# A helical minibinder against RuvC

A phenylalanine flanked by two glycines marks one edge of the binding site on RuvC, the bacterial crossover junction endodeoxyribonuclease that resolves Holliday junctions. Beside its loop lies a helical surface of mixed polar and nonpolar side chains. The binder is a 76-residue miniprotein that meets this site mainly through its first two helices. All structures and binding effects described here come from computation, and none has been measured.

Target sequence: MVIGFDPGIATTGYGVVSGSSRGDGRYVARTHGVIETTAETPTPERLAYIHDRVSLLLRHHKPSGAAVEKLFFGRNAPTAMAVGQARGVILLALAQARVPVVEYTPLEVKSALAGFGRAPKAQMQRMIQVLLELDAIPRPDDAADGLALALTYLRLAAGRLARAGASADM

Starting binder sequence: EKPSEVIRNFKKQANFLIKNMGDEGFLIGELKVTIAQAKIFREDNVKDPKDKKELKKLIKKAAKIIKKLKKRLKRR

In silico complex, binder last:
Amino acid sequence: MVIGFDPGIATTGYGVVSGSSRGDGRYVARTHGVIETTAETPTPERLAYIHDRVSLLLRHHKPSGAAVEKLFFGRNAPTAMAVGQARGVILLALAQARVPVVEYTPLEVKSALAGFGRAPKAQMQRMIQVLLELDAIPRPDDAADGLALALTYLRLAAGRLARAGASADM
Amino acid sequence: EKPSEVIRNFKKQANFLIKNMGDEGFLIGELKVTIAQAKIFREDNVKDPKDKKELKKLIKKAAKIIKKLKKRLKRR
């Protein structure tokens, strides 16, 4: 069982995914959702709230690992600082809970799930729905991104030994 | 990304999985991912009939292998 986080100070997405208990190659979405804060709340209190909610998720689900979106430096993104703050709080909660962390770029998630790095968001959402056998595309988008990160982690970890020779080509 | 390059990567992925005869559950799961990727890519990103036929052929091959693996898995 693994958890994925899509960091953001206003909205942090999360998704919890496990492999099937029968070992039949199926993936199960256990839960997904968002952690929301409002701009009217001072930043330290917003970050404390995110930390508290992430810590609660980790105590409740007890994941064996977590996937977090790797921060990519854009040229100038006013929200990059806020994303970095939320991301740092999430990483702190994971370290305190002793949950191992793997980081993925958006390119890596898209390549893993859709098979190519420029997959449109709508196509990524269809992939998540199909692979997790969901009746509908998960909402909101941030929660779907959390599921995508968790699914990427679980899939790549399960494939590690089988790909040892092929991954050296990267 | 050119469709031919993406299709070649789908073929490489499937061929690697076929060569790694082992855990049936793992191979079934990874081949299902390859099938889903190829189906959606064919529907959303491919216009050339030759490329569509290539993907249809890959999907059929992977589906047959999944059937064989599922039979082996049921014996366990």
């Amino acid at each position: 069982m693994v958890i994925g986080f899509d960091p953001g100070i206003a909205t942090t997405g999360y998704g919890v995914v496990s492999g099937s208990s029968r070992g039949d190659g199926r993936y199960v979405a256990r839960t997904h959702g968002v952690i929301e804060t409002t701009a009217e709340t001072p930043t330290p209190e917003r970050l404390a709230y995110i930390h508290d909610r992430v810590s609660l998720l980790l105590r409740h689900h007890k994941p064996s690992g977590a996937a977090v979106e790797k921060l990519f430096f854009g040229r100038n993104a006013p929200t990059a600082m806020a994303v970095g703050q939320a991301r740092g709080v999430i990483l702190l909660a994971l370290a305190q809970a002793r949950v191992p962390v793997v980081e993925y770029t958006p390119l890596e998630v898209k390549s893993a799930l859709a098979g190519f790095g420029r997959a449109p968001k709508a196509q990524m959402q269809r992939m998540i729905q199909v692979l997790l056998e969901l009746d509908a595309i998960p909402r909101p988008d941030d929660a779907a991104d959390g599921l995508a990160l968790a699914l990427t982690y679980l899939r790549l970890a399960a494939g590690r030994l089988a790909r040892a020779g092929a991954s050296a080509d990267m | 990304e050119k469709p031919s390059e993406v299709i070649r990567n789908f073929k490489k992925q499937a061929n690697f999985l076929i060569k790694n005869m082992g855990d049936e559950g793992f191979l079934i799961g990874e081949l299902k991912v390859t099938i889903a990727q190829a189906k959606i890519f064919r529907e959303d990103n491919v216009k050339d009939p030759k490329d569509k036929k290539e993907l249809k052929k890959l999907i059929k091959k992977a589906a047959k292998i999944i059937k064989k693996l599922k039979k082996r898995l049921k014996r366990r």

Each trial mutates the binder and compares the result with the reference, meaning the best design up to that point. The starting binder is the first reference.

## The Phe116 loop and the binder's periphery

Trial 1 introduces Phe10Asp+Lys12Leu in the binder's first helix. Phe10 rests against target Gly115, while Lys12 has no stable partner. The Phe10Asp+Lys12Leu variant is predicted to bind the target far worse and is discarded. The model cannot place it on the target with confidence. A short, charged aspartate is probably a poor replacement for a ring lying over glycine, although Lys12Leu may share responsibility.

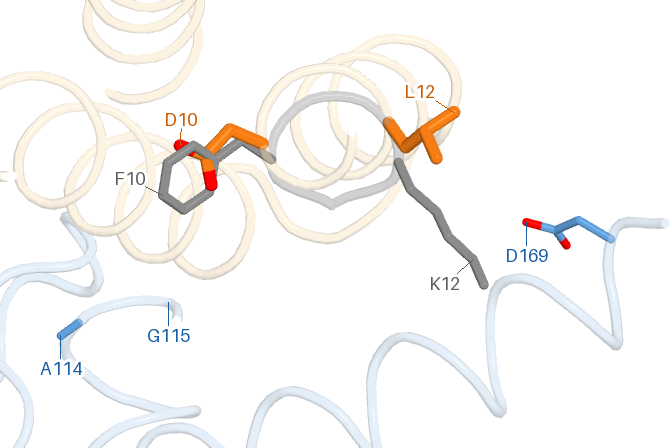
Phe10Asp+Lys12Leu near target Ala114, Gly115 and Asp169, with old side chains in gray, new ones in orange and target residues in blue. Here and below, any dashes link polar atoms that lie close in one sampled model; some don't hold up in repeat predictions, and the text doesn't count them.

Trial 2 makes Phe41His+Asn45Tyr in the second helix. Phe41 contacts target Phe116, and Asn45 hydrogen-bonds to target Gln123. With this pair, modelled binding is much looser, and the reference stands. His41 still touches Phe116 and bonds to Gln123, Tyr45 lies against target Pro120 and Gln123, and binder Phe16 loses target Arg163. A more polar ring beside Phe116 or extra bulk at position 45 could each be the cost.

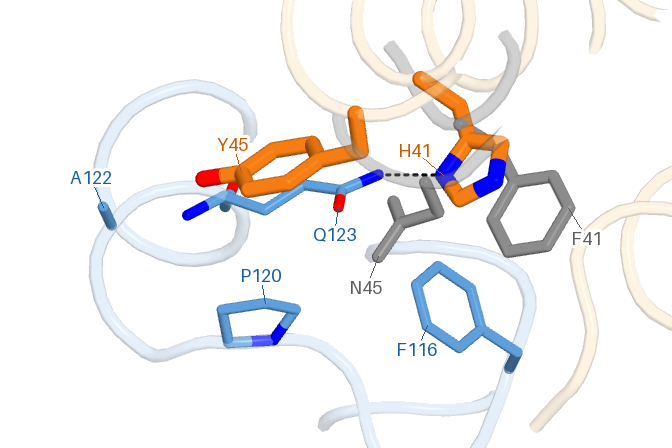
Phe41His+Asn45Tyr beside target Phe116, Pro120 and Gln123.

Trial 3 tests Asp23Asn, at a binder loop position with no lasting target contact. When Asp23Asn is present, the binder's hold is expected to loosen, so the mutation is dropped. Asn23 finds no steady partner either, and the contacts do not explain the loss.

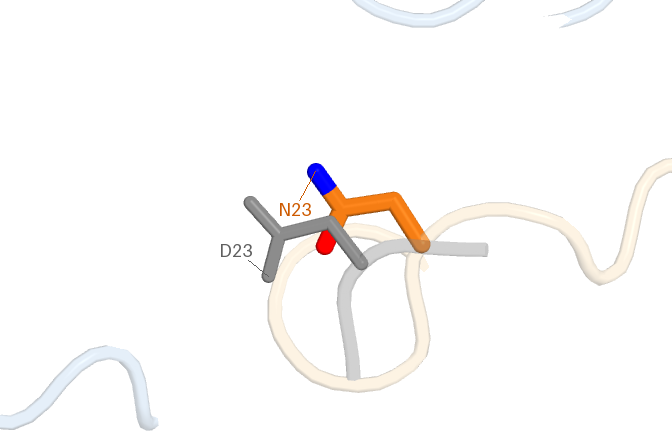
Asp23Asn, with no target residue near enough to be drawn.

## The surface around Met127

Trial 4 makes Ile40Leu in the second helix, where Ile40 sits against target Gln123, Arg126 and Met127. The variant shows a predicted loss of affinity and is not kept. Leu40 retains Arg126 and Met127 but no longer reaches Gln123. Since the two side chains are isomers, shape probably matters here as well as hydrophobicity.

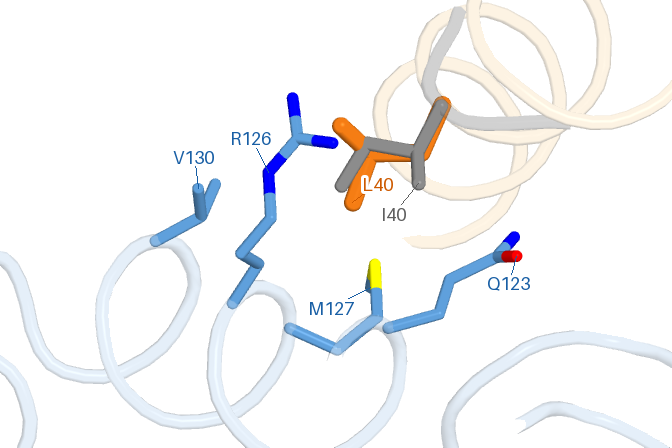
Ile40Leu among target Gln123, Arg126, Met127 and Val130.

Trial 5 combines Phe26Lys+Ile40Phe. Binder Phe26 contacts Ala158, Gly159 and Ala162 near the target's C-terminus, and Ile40 has the partners just described. This variant is predicted to bind better and becomes the reference. Phe40 keeps Gln123, Arg126 and Met127 and adds target Val130, while Lys26 lies against target Gly23 and Gly25. The pose shifts: binder Asn45 exchanges its Gln123 bond for contact with Phe116, and binder Gln37 loses its bond to target Ala112 and its packing against Leu113. Broader coverage by the aromatic ring plausibly helps, but neither mutation is tested alone.

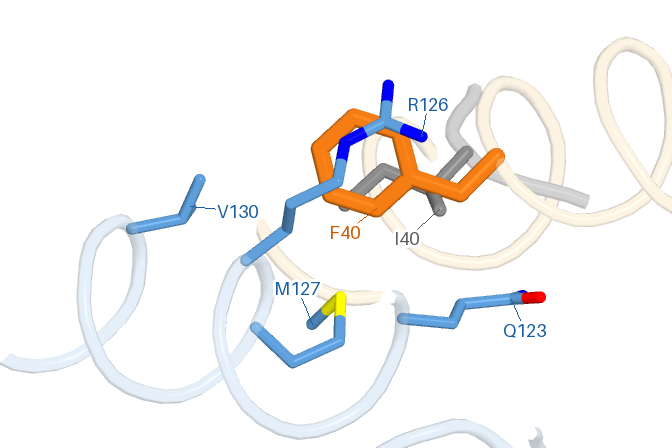
Ile40Phe against target Gln123, Arg126, Met127 and Val130.

Trial 6 pairs Glu1Val+Ala36Ser. At the binder's N-terminus, Glu1 touches target Phe116 and hydrogen-bonds to the backbone of Gly117, while Ala36 rests on target Met127. For this pair, computed binding is looser, and the reference is unchanged. Val1 only grazes target Arg118, and Ser36 stays on Met127. The loss may reflect the missing N-terminal contacts, a hydroxyl placed against a nonpolar side chain, or both.

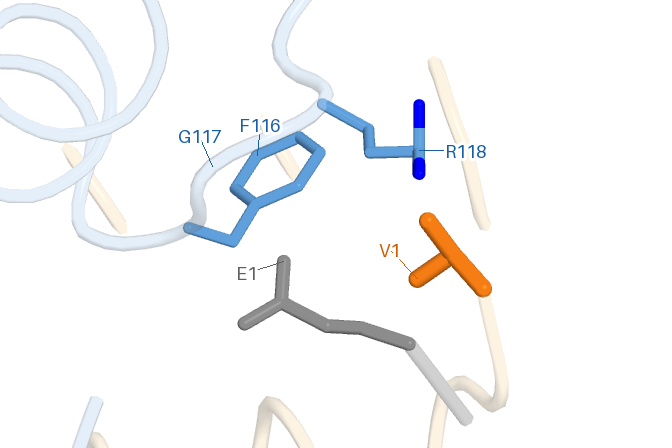
Glu1Val near target Phe116, Gly117 and Arg118.

## Along the second helix

Trial 7 introduces Gly25Arg+Val33Ile. Binder Gly25 only brushes target Asp24 and Gly25, and Val33 contacts target Leu131. With both mutations present, the hold is expected to tighten, and the variant becomes the reference. Ile33 spans Leu131 and target Arg155. The pose moves again, bringing binder Arg25 and Lys26 against Asp24, while Lys26 leaves target Gly25 and binder Glu30 loses a hydrogen bond to target Tyr27. Isoleucine's extra carbon and a positive charge near Asp24 are both plausible contributors.

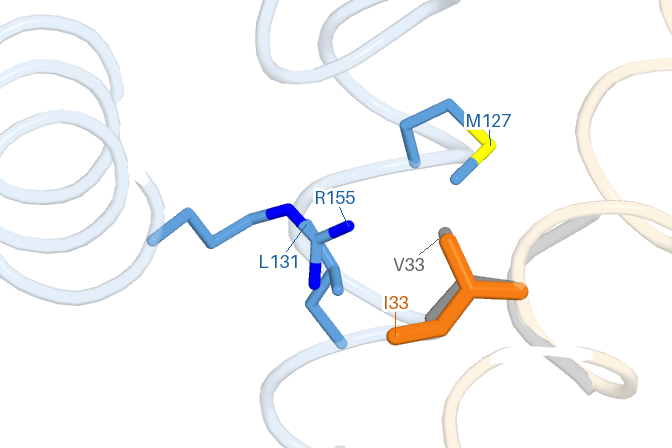
Val33Ile with target Met127, Leu131 and Arg155.

Trial 8 tests Gln37Leu. Binder Gln37 hydrogen-bonds to the backbone of target Leu113 and packs against Ala114 and Met127. The variant suffers a large predicted loss of affinity and is rejected. Leu37 keeps only Met127, and the binder shifts. Its Ala36, Phe40 and Asn45 lose Met127, Gln123 and Phe116 respectively, and new contacts from binder Gln13 to target Arg160, Leu161 and Ala162 do not compensate. Leucine's side chain cannot hydrogen-bond, which suggests that the glutamine amide holds the helix in register.

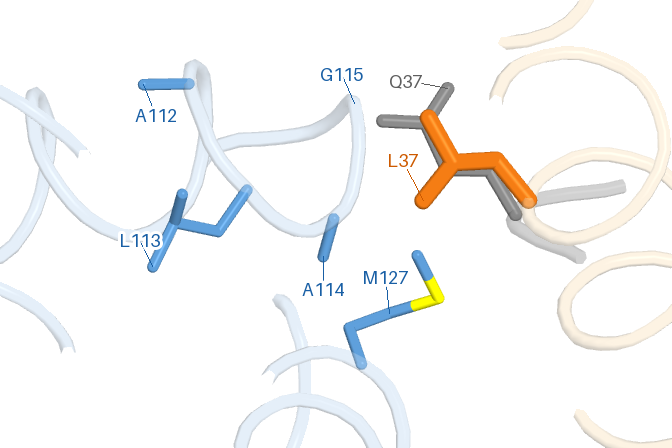
Gln37Leu beside target Leu113, Ala114 and Met127.

Trial 9 makes Glu30Lys+Ala36Asp. Glu30 forms a salt bridge with target Arg155, and in this reference Ala36 touches target Met127 and Val130. The variant is predicted to bind worse and is set aside. Lys30 instead bonds to target Tyr27 and the backbone of target Gly25, Asp36 stays against Met127 and Val130, and binder Arg25 gains target Gly23. Either the broken salt bridge or a carboxylate on a nonpolar patch could account for the result.

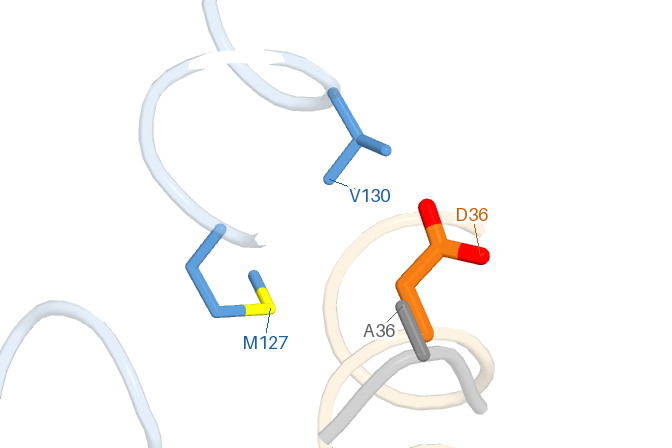
Ala36Asp against target Met127 and Val130.

## The two flanking loops

Trial 10 introduces Gly29Thr in the second helix, where the glycine makes no consistent target contact. With this mutation, modelled binding is tighter, and the variant becomes the reference. Thr29 hydrogen-bonds to the backbone of target Asp24 and packs against target Gly25 and Arg26. Threonine appears to fill a vacant space, offering a hydroxyl to the loop's backbone and a methyl group for packing.

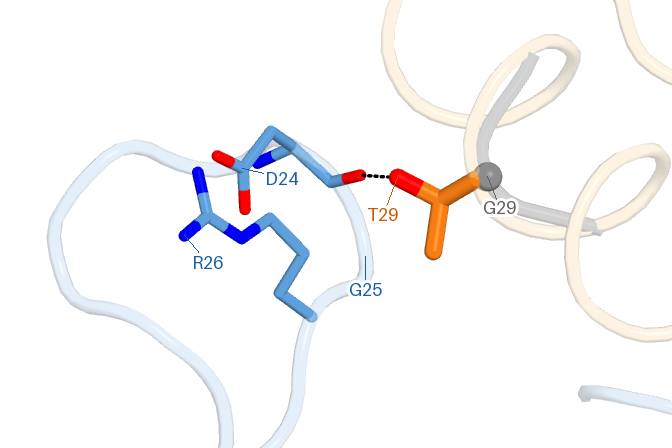
Gly29Thr at the target loop containing Asp24, Gly25 and Arg26.

Trial 11 makes Val6Ile in the first helix, where Val6 contacts target Phe116. With Val6Ile present, the hold is expected to stay about the same, and the reference keeps valine. Ile6 touches the same ring and nothing new, so its extra carbon seems to be tolerated without adding useful contact.

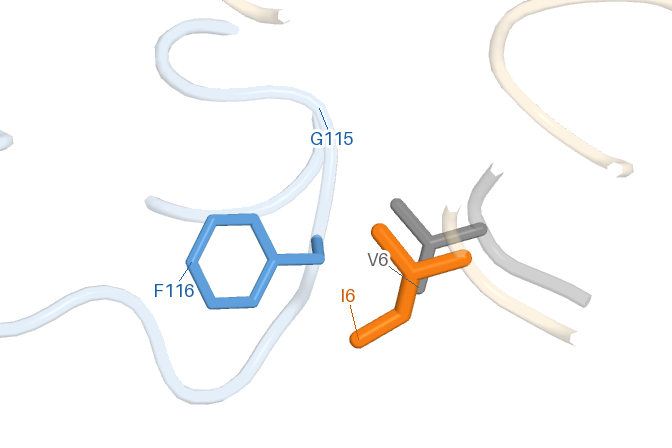
Val6Ile near target Gly115 and Phe116.

Trial 12 combines Thr29Met+Ile33Val. Thr29 engages the target's Asp24 loop, and Ile33 contacts target Leu131 and Arg155. The variant shows a predicted drop in affinity and is not adopted. Met29 reaches target Gly25 and Leu131 but makes no backbone bond, and Val33 retains only Leu131. New contacts elsewhere, including a salt bridge from binder Glu30 to target Arg160, do not offset this. The lost bond and the shorter side chain at position 33 may both contribute.

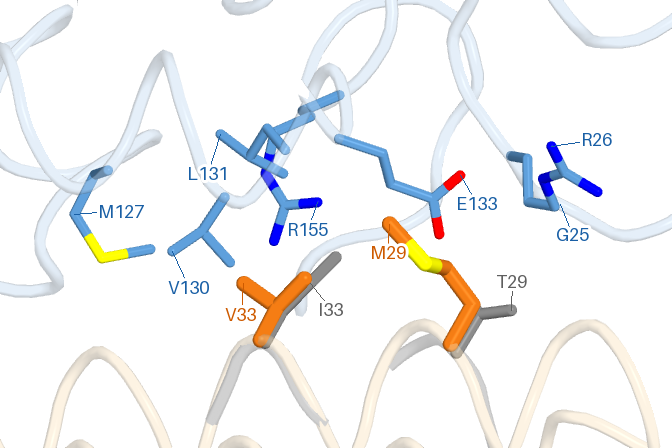
Thr29Met+Ile33Val with target Gly25, Arg26, Leu131 and Arg155.

Trial 13 tests Lys26Asp+Glu43Leu. Binder Lys26 lies against target Asp24, and Glu43 forms a salt bridge with target Arg126. This variant is predicted to bind far worse and is discarded. Asp26 instead contacts target Arg160 and pairs with Arg163, while Leu43 hardly reaches Arg126. Binder Arg25 loses Asp24 and Thr29 loses target Arg26, although binder Met21 and Glu30 gain target Leu161. The acid may disturb the fit to the Asp24 loop, but its effect cannot be separated from the loss of the Arg126 salt bridge.

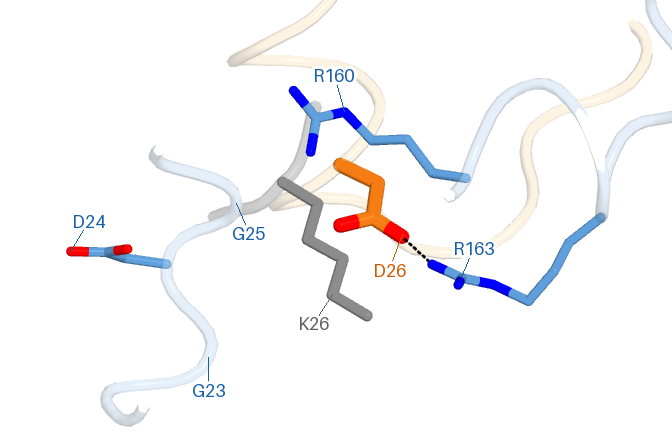
Lys26Asp with target Asp24, Arg160 and Arg163.

Trial 14 pairs Phe10Lys+Thr29Gly. Phe10 covers target Gly115, and Thr29 bonds to the target's Asp24 backbone and touches its Gly25 and Arg26. For this pair, computed binding is looser, and the reference stands. Lys10 trades the Gly115 contact for a bond to the backbone of target Ala114, and Gly29 scarcely meets Asp24. Binder Asp44 and Asn45 gain bonds to target Gln123. Reversing the gain from trial 10 could explain the result, leaving the effect of Lys10 uncertain.

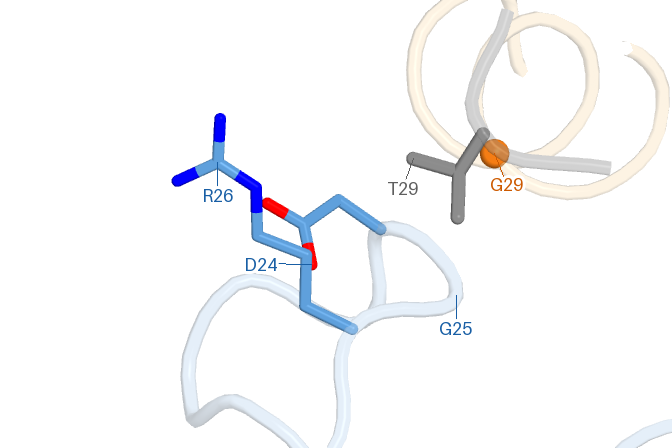
Thr29Gly beside target Asp24, Gly25 and Arg26.

## Asp24 and the edge of the Met127 patch

Trial 15 introduces Arg25Phe+Ala36Glu. Binder Arg25 contacts target Asp24, and Ala36 sits on target Met127. With these mutations present, the hold is expected to loosen, so neither is kept. Phe25 still touches Asp24 but offers it no positive charge, and Glu36 contacts target Val130 in place of Met127. Binder Phe16 gains target Ala162, and Glu30 pairs with target Arg160. Poorer charge matching at position 25 and a long acid at position 36 are both possible causes.

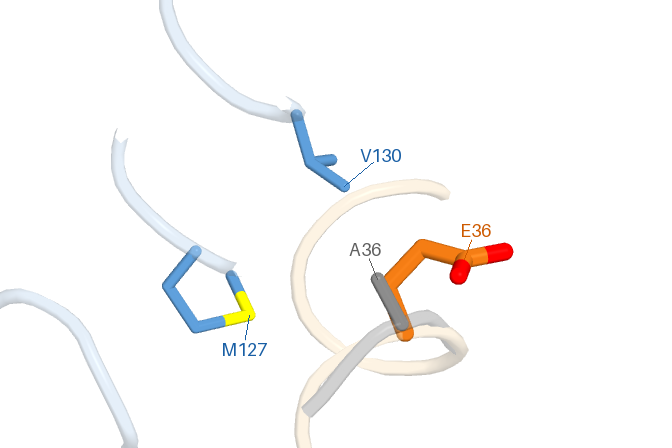
Ala36Glu near target Met127 and Val130.

Trial 16 makes Arg25His+Ala36Met, replacing the same partners of target Asp24 and Met127. The variant shows a predicted loss of affinity and is dropped. His25 stays on Asp24, Met36 moves to Val130, and binder Ile33 loses target Arg155, while the first helix gains contacts near the target's C-terminus. Because even nonpolar methionine leaves Met127, size may matter at position 36, though replacing Arg25 could also be responsible.

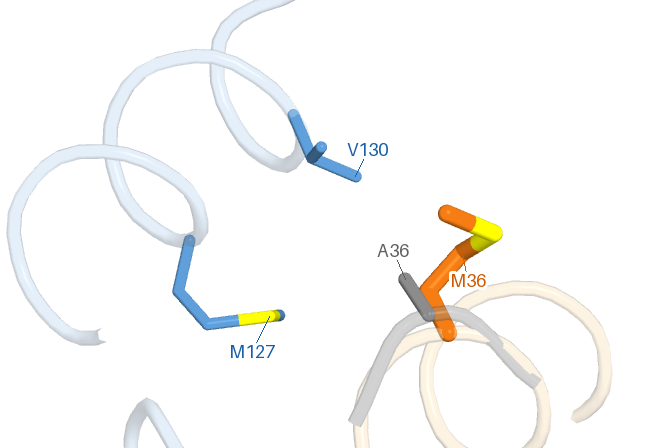
Ala36Met near target Met127 and Val130.

Trial 17 combines Phe10Tyr+Lys26Leu. Phe10 rests on target Gly115, and binder Lys26 on target Asp24. The variant is predicted to bind about as well, and the reference is retained. Tyr10 keeps Gly115 and adds a bond to the backbone of target Ala114, Leu26 keeps Asp24, and binder Glu30 gains a salt bridge with target Arg160. Preserved packing may be enough at both positions, although opposing effects could be cancelling.

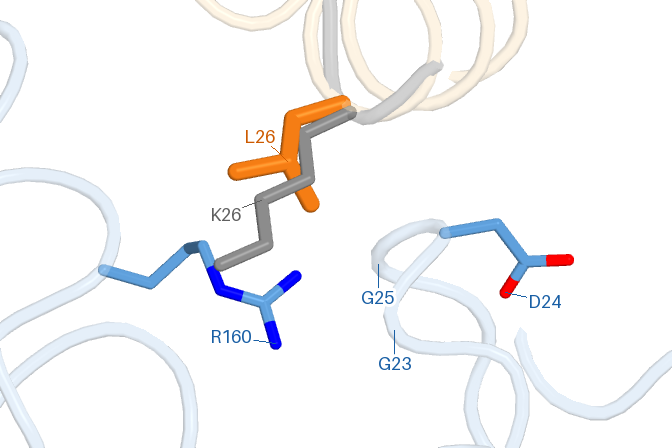
Lys26Leu near target Gly23, Asp24, Gly25 and Arg160.

## The complete interface

The best design is the reference from trial 10, carrying Gly25Arg+Phe26Lys+Gly29Thr+Val33Ile+Ile40Phe. It is predicted to bind far better than the starting binder, and its interface is modelled with confidence.

Final binder sequence: EKPSEVIRNFKKQANFLIKNMGDERKLITELKITIAQAKFFREDNVKDPKDKKELKKLIKKAAKIIKKLKKRLKRR

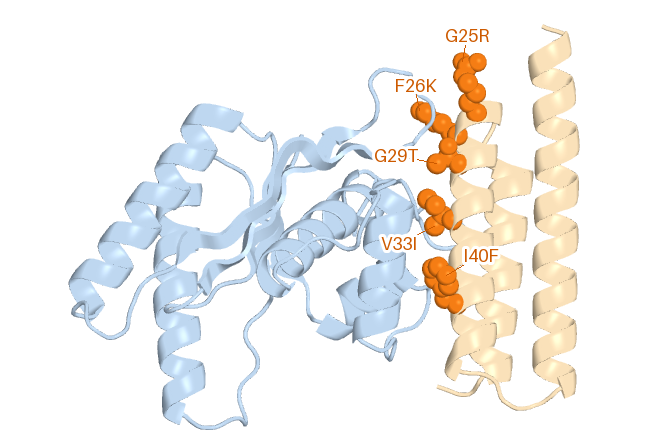
The final complex, with the target in pale blue, the binder in pale orange and side chains that differ from the start as orange spheres.

The predictions favor a helix that hydrogen-bonds to the target's backbone at two points: binder Gln37 to Leu113, and binder Thr29 to Asp24. Single mutations support both. Around them, the preferred packing uses binder Ile33 on Leu131 and Arg155, a small Ala36 on Met127, and an aromatic Phe40 across Gln123, Arg126, Met127 and Val130. These preferences are less certain because they rest mostly on paired mutations.

At the edges, the favored design surrounds target Phe116 with binder Val6, Phe41 and Asn45, and covers Gly115 with a ring at position 10. Isoleucine at position 6 appears tolerated, as does tyrosine at 10 together with leucine at 26. Binder acids meet target arginines, Glu30 with Arg155 and both Glu43 and Asp44 with Arg126, while binder Arg25 and Lys26 lie against target Asp24.

The clearest binder changes to avoid are leucine at position 37 or 40 and asparagine at 23. On the weaker evidence of pairs, the predictions also disfavor aspartate at 10 or 26, polar or bulky replacements for Ala36, Phe41His with Asn45Tyr, and the removal of Glu1, Arg25, Glu30 or Glu43.